# Side-chain replacements in a nanobody against cytochrome b5

The starting design is a 112-residue nanobody (VHH) modelled against cytochrome b5 from a Sphingobacteriaceae bacterium. All structures here are computed, and each change in binding is a prediction rather than a measurement.

Target sequence: MSEVTLPKFSKNQLALRNGQDKPEIWVAYLGKIYDVTESRLWLNGKHYQHWAGQDLTEELAEAPHTDTVFSRLKLVGILS

Starting nanobody: EVQLVESGGGLVQAGGSLRLSCVASGITEDLDFVAWYRQPPGNERDWVATILLGLVDPADSVKGRFTVSRDNAKNTLYLQMNSLEPEDTATYYCWDLFGKIWGQGTLVTVSS

Modelled complex:
């Protein structure tokens, strides 16, 4: 098992990964940043700016089993 | 105003199947962060499955029997329920995690 020091990103750097300013779509949850760019197929052209590039910790606070779902996503960094 | 409407409930024999629908209406069509719950008669609501951006995490009690799909053209999320058991009898709800909106529910009754 190896430990990797994850890069740190600011809120502004996170916000650029909204699928429009930069091609990536990132979200943050509980201090961690995840790449969800492949979710575009699920979105199928639906509006996503209300969550893309944002910290979703409070919005998903009542969501059951959110940690399990996020563990299946690509972790790309730490929100600082 | 945004509403969630569940449908597809009914009476089915044990071992049977039903497909439930959750339709979002109004000016917002955000079914990207959704959970399914069910409330058995006389009991509290139980979690059934969480759907985040197409990733599905089902409860152990329904794993392998219930699956989730979506029809984007109809803005509809489906819960396919197979191999139904009497213990699956409940009112089923979809829950919009962002809008904090519950549907009115659809009753599923599984007879032995």

Numbering runs sequentially along each chain, not by an antibody scheme. The nanobody's CDR2 lies along the target's V36, S39, W42 and W51 and its T66 to L73 stretch. CDR1 and CDR3 meet the target around H50, W51 and E59 to A63, while framework residues reach W42, K46 and P64. Replacements are always in the binder, and each variant is compared with the parent sequence, the best design up to that point.

## L53G and L55I

Q: In CDR2, L53 rests against the target's V36, S39 and W51, and L55 against V69, R72 and L73. What follows from L53G with L55I?

A: A large predicted loss, with no reliable binding pose. Glycine removes a hydrophobic side chain and loosens the backbone, which may matter, but the two effects cannot be separated.

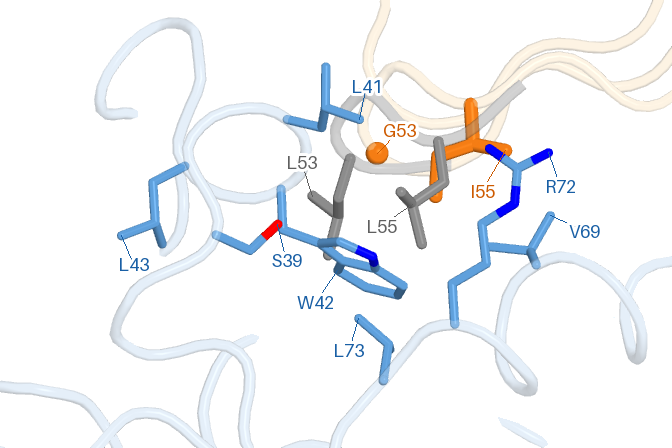
L53G and L55I near the target's S39, W42, V69 and L73, with old side chains gray, new ones orange and target residues blue. Here and below, any dashes link polar atoms that lie close in one sampled model; only those that persist from model to model count as bonds in the text.

## F33D and T50S

Q: F33 in CDR1 touches the target's W51, L56 and L60, while T50 in CDR2 hydrogen-bonds to the backbone of P64. How do F33D and T50S fare together?

A: They are predicted to be about neutral, and the parent stays. D33 keeps only W51, and S50 hardly reaches P64. The pose shifts, bringing binder L53 against the target's V69 and F70, which may compensate.

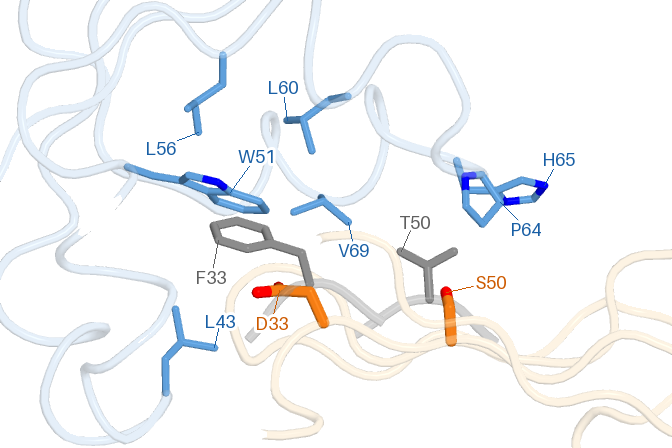
F33D and T50S with the target's W51, L56, L60 and P64.

## F98N

Q: F98 in CDR3 sits against the target's H50, W51, L56 and E59. What does F98N do?

A: The variant is far less likely to bind, by the model, and finds no dependable pose. A small polar amide probably cannot replace a ring against this aromatic and aliphatic surface.

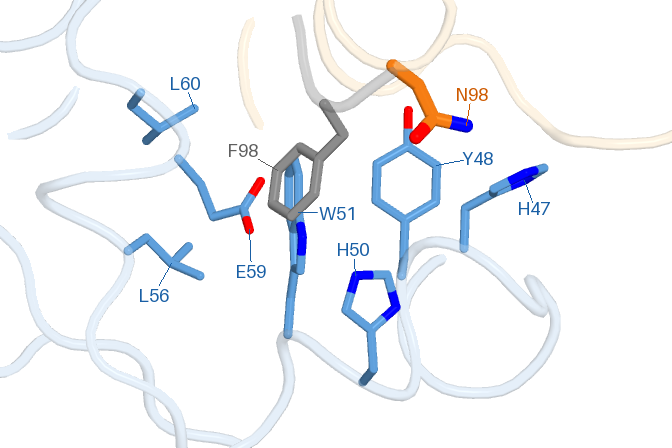
F98N beside the target's H50, W51, L56 and E59.

## L31A and D57R

Q: L31 in CDR1 grazes the target's W42 and K46, and D57 in CDR2 touches T68. What comes of L31A with D57R?

A: Predicted affinity is essentially unchanged, so neither is kept. A31 makes no lasting contact, and R57 lies against the target's H65. Tolerance of both truncation and charge reversal suggests that these positions contribute little.

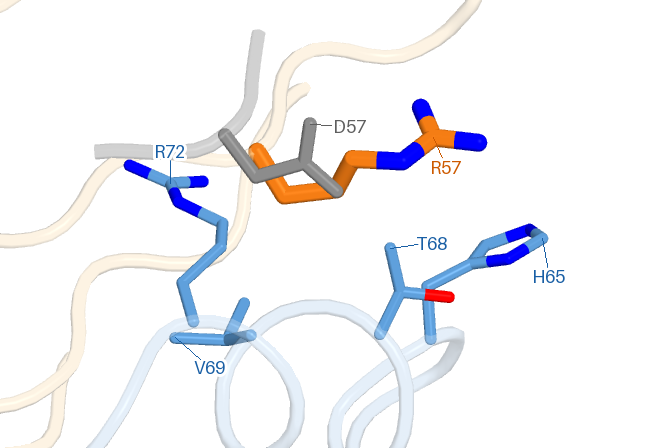
D57R near the target's H65, T68 and R72.

## L97V

Q: L97 in CDR3 contacts the target's A63. What is the effect of L97V?

A: The modelled interface improves, and this variant becomes the parent sequence. V97 touches the target's L60 as well as A63. Elsewhere, binder D57 gains a hydrogen bond to H65, and framework N72 one to the backbone of L43. The shorter side chain may let the surfaces settle together.

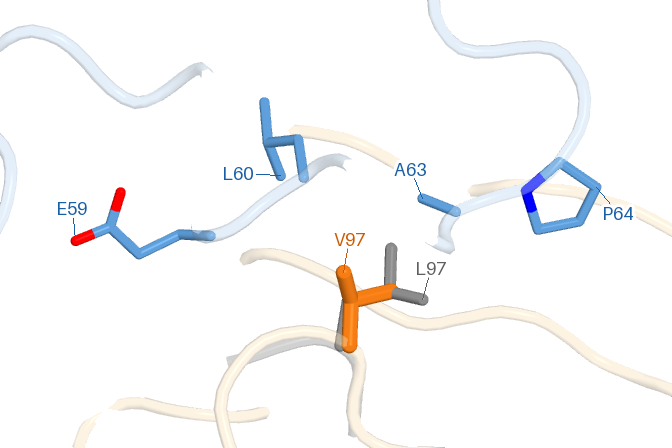
L97V with the target's L60, A63 and P64.

## L53I and D57E

Q: Binder L53 meets the target's V36, S39 and W51, while D57 touches T68 and hydrogen-bonds to H65. How does the model respond to L53I with D57E?

A: Predicted affinity increases, and both replacements are carried forward. I53 has the same partners as leucine, and E57 keeps T68 but loses the H65 bond. These contacts do not explain the gain, and neither replacement can be credited alone.

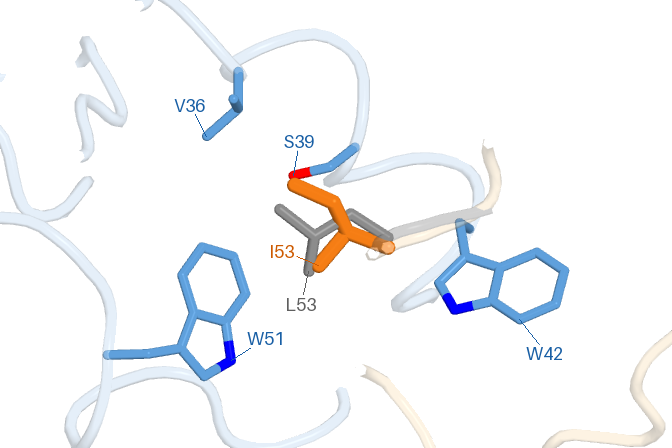
L53I among the target's V36, S39, W42 and W51.

## L52S

Q: L52 in CDR2 lies against the target's T66, V69 and F70. What happens with L52S?

A: It is predicted to be strongly deleterious, and no convincing pose emerges. Serine is short and polar, so it probably leaves this largely hydrophobic patch poorly covered.

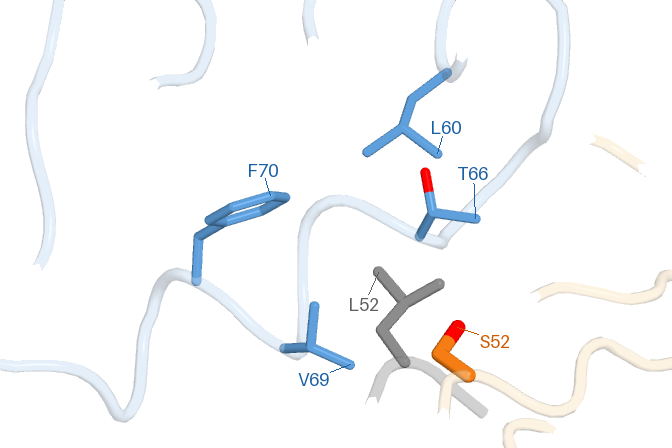
L52S near the target's T66, V69 and F70.

## I53G

Q: Binder I53 contacts the target's V36, S39 and W51. What does I53G do alone?

A: Predicted affinity decreases. G53 forms a backbone hydrogen bond to the target's S39, but the side-chain packing is gone, and binder I51 loses W42. The new bond apparently cannot make up for the missing nonpolar surface.

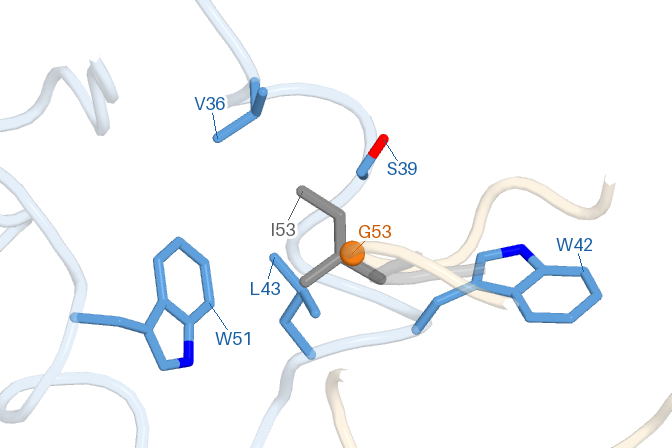
I53G with the target's V36, S39, W42 and W51.

## I53F

Q: With binder I53 still against the target's V36, S39 and W51, what does I53F bring?

A: A predicted gain, and F53 enters the parent sequence. The ring leaves S39, keeps V36 and W51, and reaches the target's V27, L56, F70 and L73. It appears to fill a hydrophobic pocket that isoleucine only partly occupies, outweighing binder L52's lost contact with F70.

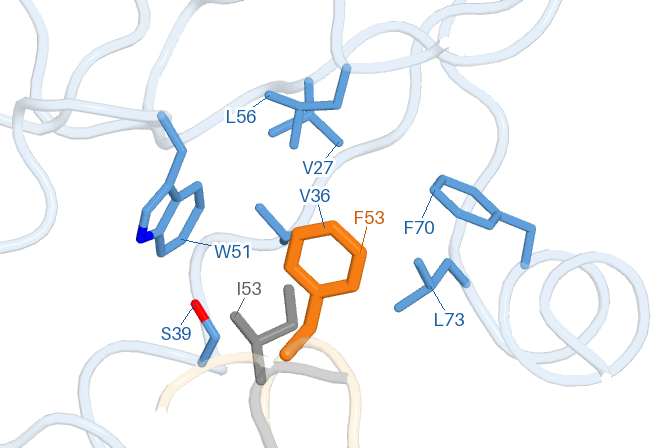
I53F among the target's V27, V36, W51, L56, F70 and L73.

## F33W and F53I

Q: Binder F33 now touches the target's W51, and F53 occupies the pocket between V27, W51 and F70. How does F33W combine with F53I?

A: The modelled interface deteriorates. W33 spreads over the target's W51, L56, L60 and F70, while I53 returns to V36, S39 and W51. Undoing I53F could account for the loss; tryptophan at 33 does not make up for it, and its own effect is unresolved.

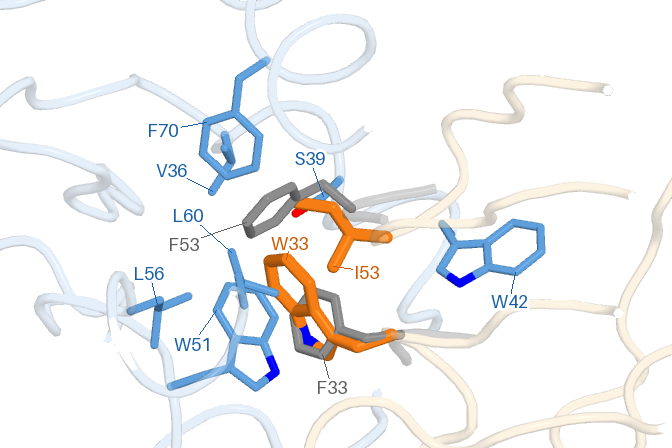
F33W and F53I with the target's V36, W51, L56, L60 and F70.

## E57V

Q: In the current parent, binder E57 touches the target's T68 and forms a salt bridge with R72. What does E57V change?

A: It is predicted to be roughly neutral, and E57 stays. Valine keeps the T68 contact without the charge pair. The salt bridge seems to add little, as is common where water competes for charged groups.

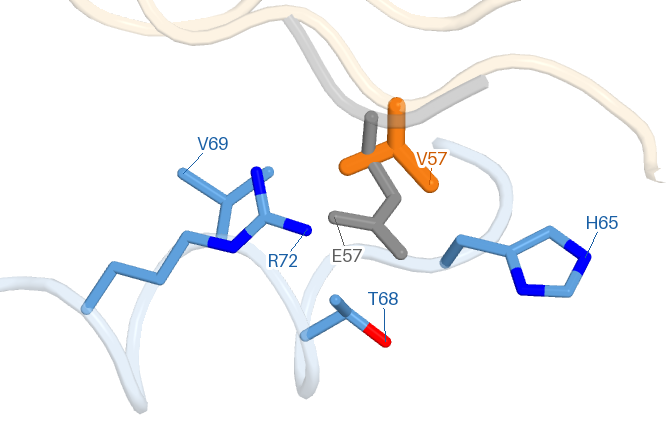
E57V beside the target's T68 and R72.

## G54F and L55D

Q: G54 in CDR2 just brushes the target's W42, and L55 covers V69, R72 and L73. What results from G54F with L55D?

A: The variant is less likely to bind, by the model. F54 meets the target's V36, E38, S39, W42 and L73, and D55 keeps V69 and forms a salt bridge with R72. However, binder V56 loses its backbone bond to R72, and L77 loses W42. Either the added bulk or the added charge may unsettle the loop.

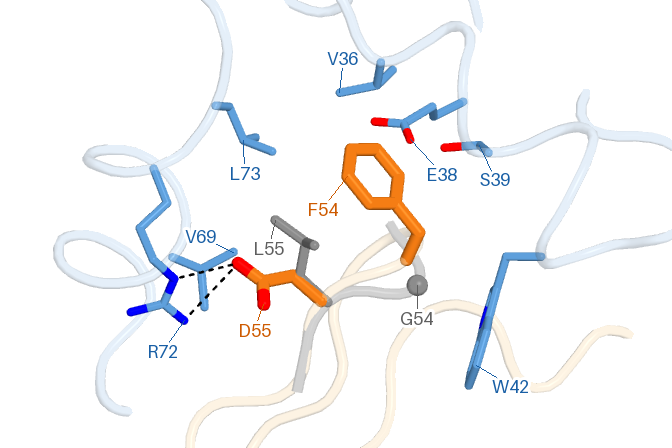
G54F and L55D near the target's V36, W42, V69, R72 and L73.

## T50F

Q: Binder T50 hydrogen-bonds to the backbone of the target's P64. How does T50F fare?

A: Predicted affinity decreases sharply. F50 touches the target's A63, P64, T66 and V69 but cannot form that bond. Binder Y37 loses P64 and L52 loses T66, suggesting that the ring crowds a tight spot.

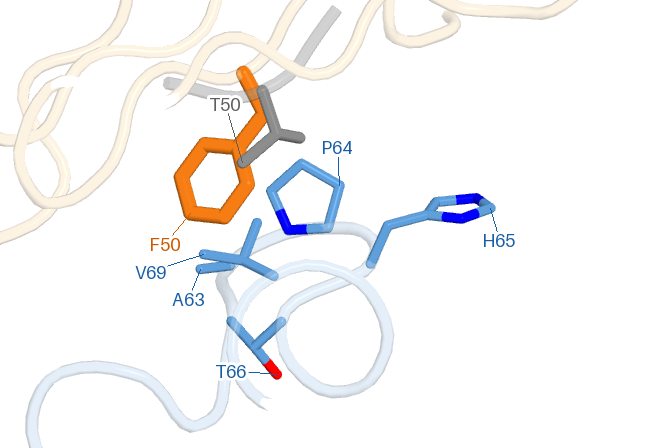
T50F with the target's A63, P64, T66 and V69.

## D32N and T50K

Q: D32 in CDR1 touches the target's L43 and hydrogen-bonds to W51, while T50 bonds to the P64 backbone. What do D32N and T50K do together?

A: They produce a large predicted loss. N32 keeps L43 but loses the W51 bond. K50 still bonds to P64, yet binder A35 and Y37 both lose that proline. Bulk at 50 may again be responsible, though D32N could contribute.

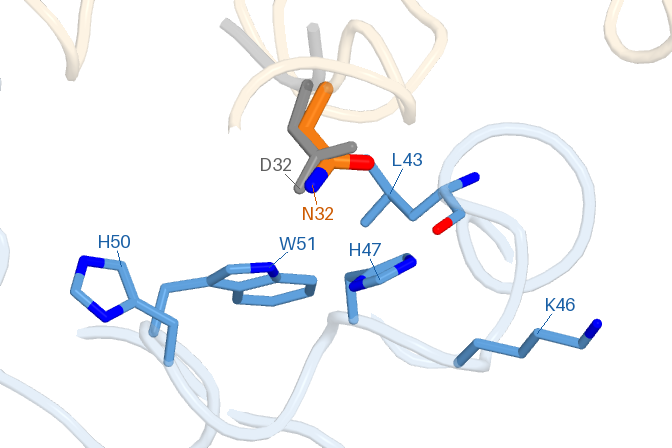
D32N near the target's L43, H50 and W51.

## D30N and V97F

Q: D30 in CDR1 lies against the target's K46, and V97 against L60 and A63. What follows from D30N with V97F?

A: The pair is predicted to be deleterious. N30 scarcely touches K46, while F97 keeps L60 and A63 and adds P64. Removing a negative charge near lysine could be costly, as could enlarging position 97; this variant cannot distinguish them.

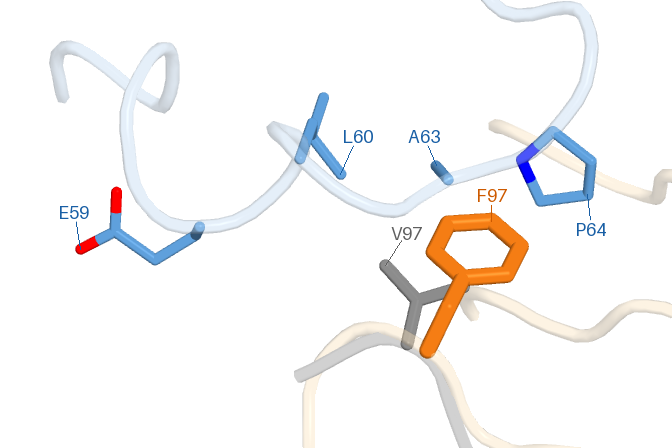
V97F beside the target's L60, A63 and P64.

## F53Y and K100A

Q: Binder F53 fills the target's hydrophobic pocket, while K100 in CDR3 touches E62 and hydrogen-bonds to the backbone of E59. What comes of F53Y with K100A?

A: The modelled interface deteriorates severely, leaving no trustworthy pose. Tyrosine may bury a hydroxyl among nonpolar groups, and alanine cannot supply lysine's side-chain interactions. Either or both could be the cause.

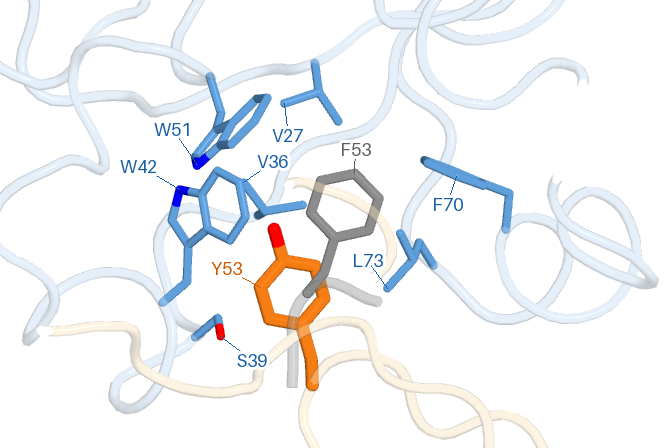
F53Y among the target's V27, V36, W51, F70 and L73.

## F33L

Q: Binder F33 rests against the target's W51. What is the effect of F33L?

A: A predicted loss. L33 only skims the target's W51 and L60, and binder F98 loses L56. The ring may support local packing in this parent, although the earlier tolerance of F33D with T50S, in a shifted pose, argues against a strict need for it.

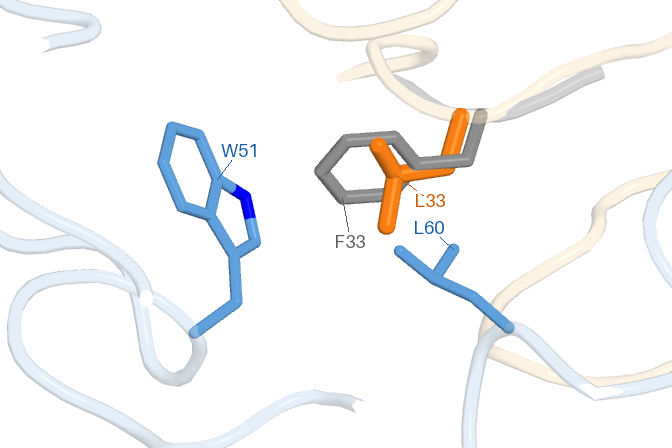
F33L near the target's W51 and L60.

## What the target wants from a binder

The best design carries L53F, D57E and L97V, and is far more likely to bind than the starting design, by the model.

Final nanobody: EVQLVESGGGLVQAGGSLRLSCVASGITEDLDFVAWYRQPPGNERDWVATILFGLVEPADSVKGRFTVSRDNAKNTLYLQMNSLEPEDTATYYCWDVFGKIWGQGTLVTVSS

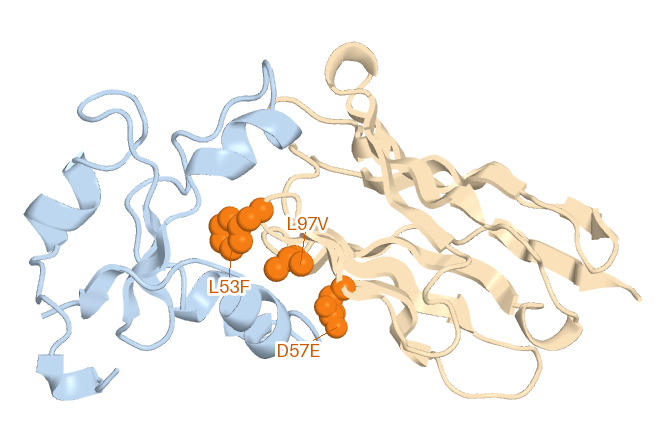
The final complex, with the target pale blue, the binder pale orange and side chains that differ from the start as orange spheres.

The predictions favor a hydrophobic center built from CDR2 and CDR3. Binder position 53 does best with phenylalanine, which reaches the pocket lined by the target's V27, V36, W51, L56, F70 and L73. They also favor leucine at 52 against the target's T66 and V69, phenylalanine at 98 against H50 and W51, and compact valine at 97 against L60 and A63.

Around this center, the model prefers a small residue such as threonine at binder position 50, beside the target's P64, and phenylalanine over leucine at 33. Position 57 accepts varied chemistry. Keeping binder D30, D32, G54, L55 and K100 is prudent, though each is replaced only alongside another change.

The predictions argue against small polar residues at 52 or 98, glycine at 53 and bulk at 50. Extra contacts or a new salt bridge do not by themselves raise predicted affinity; the favored side chains fit their space while preserving the packing around them.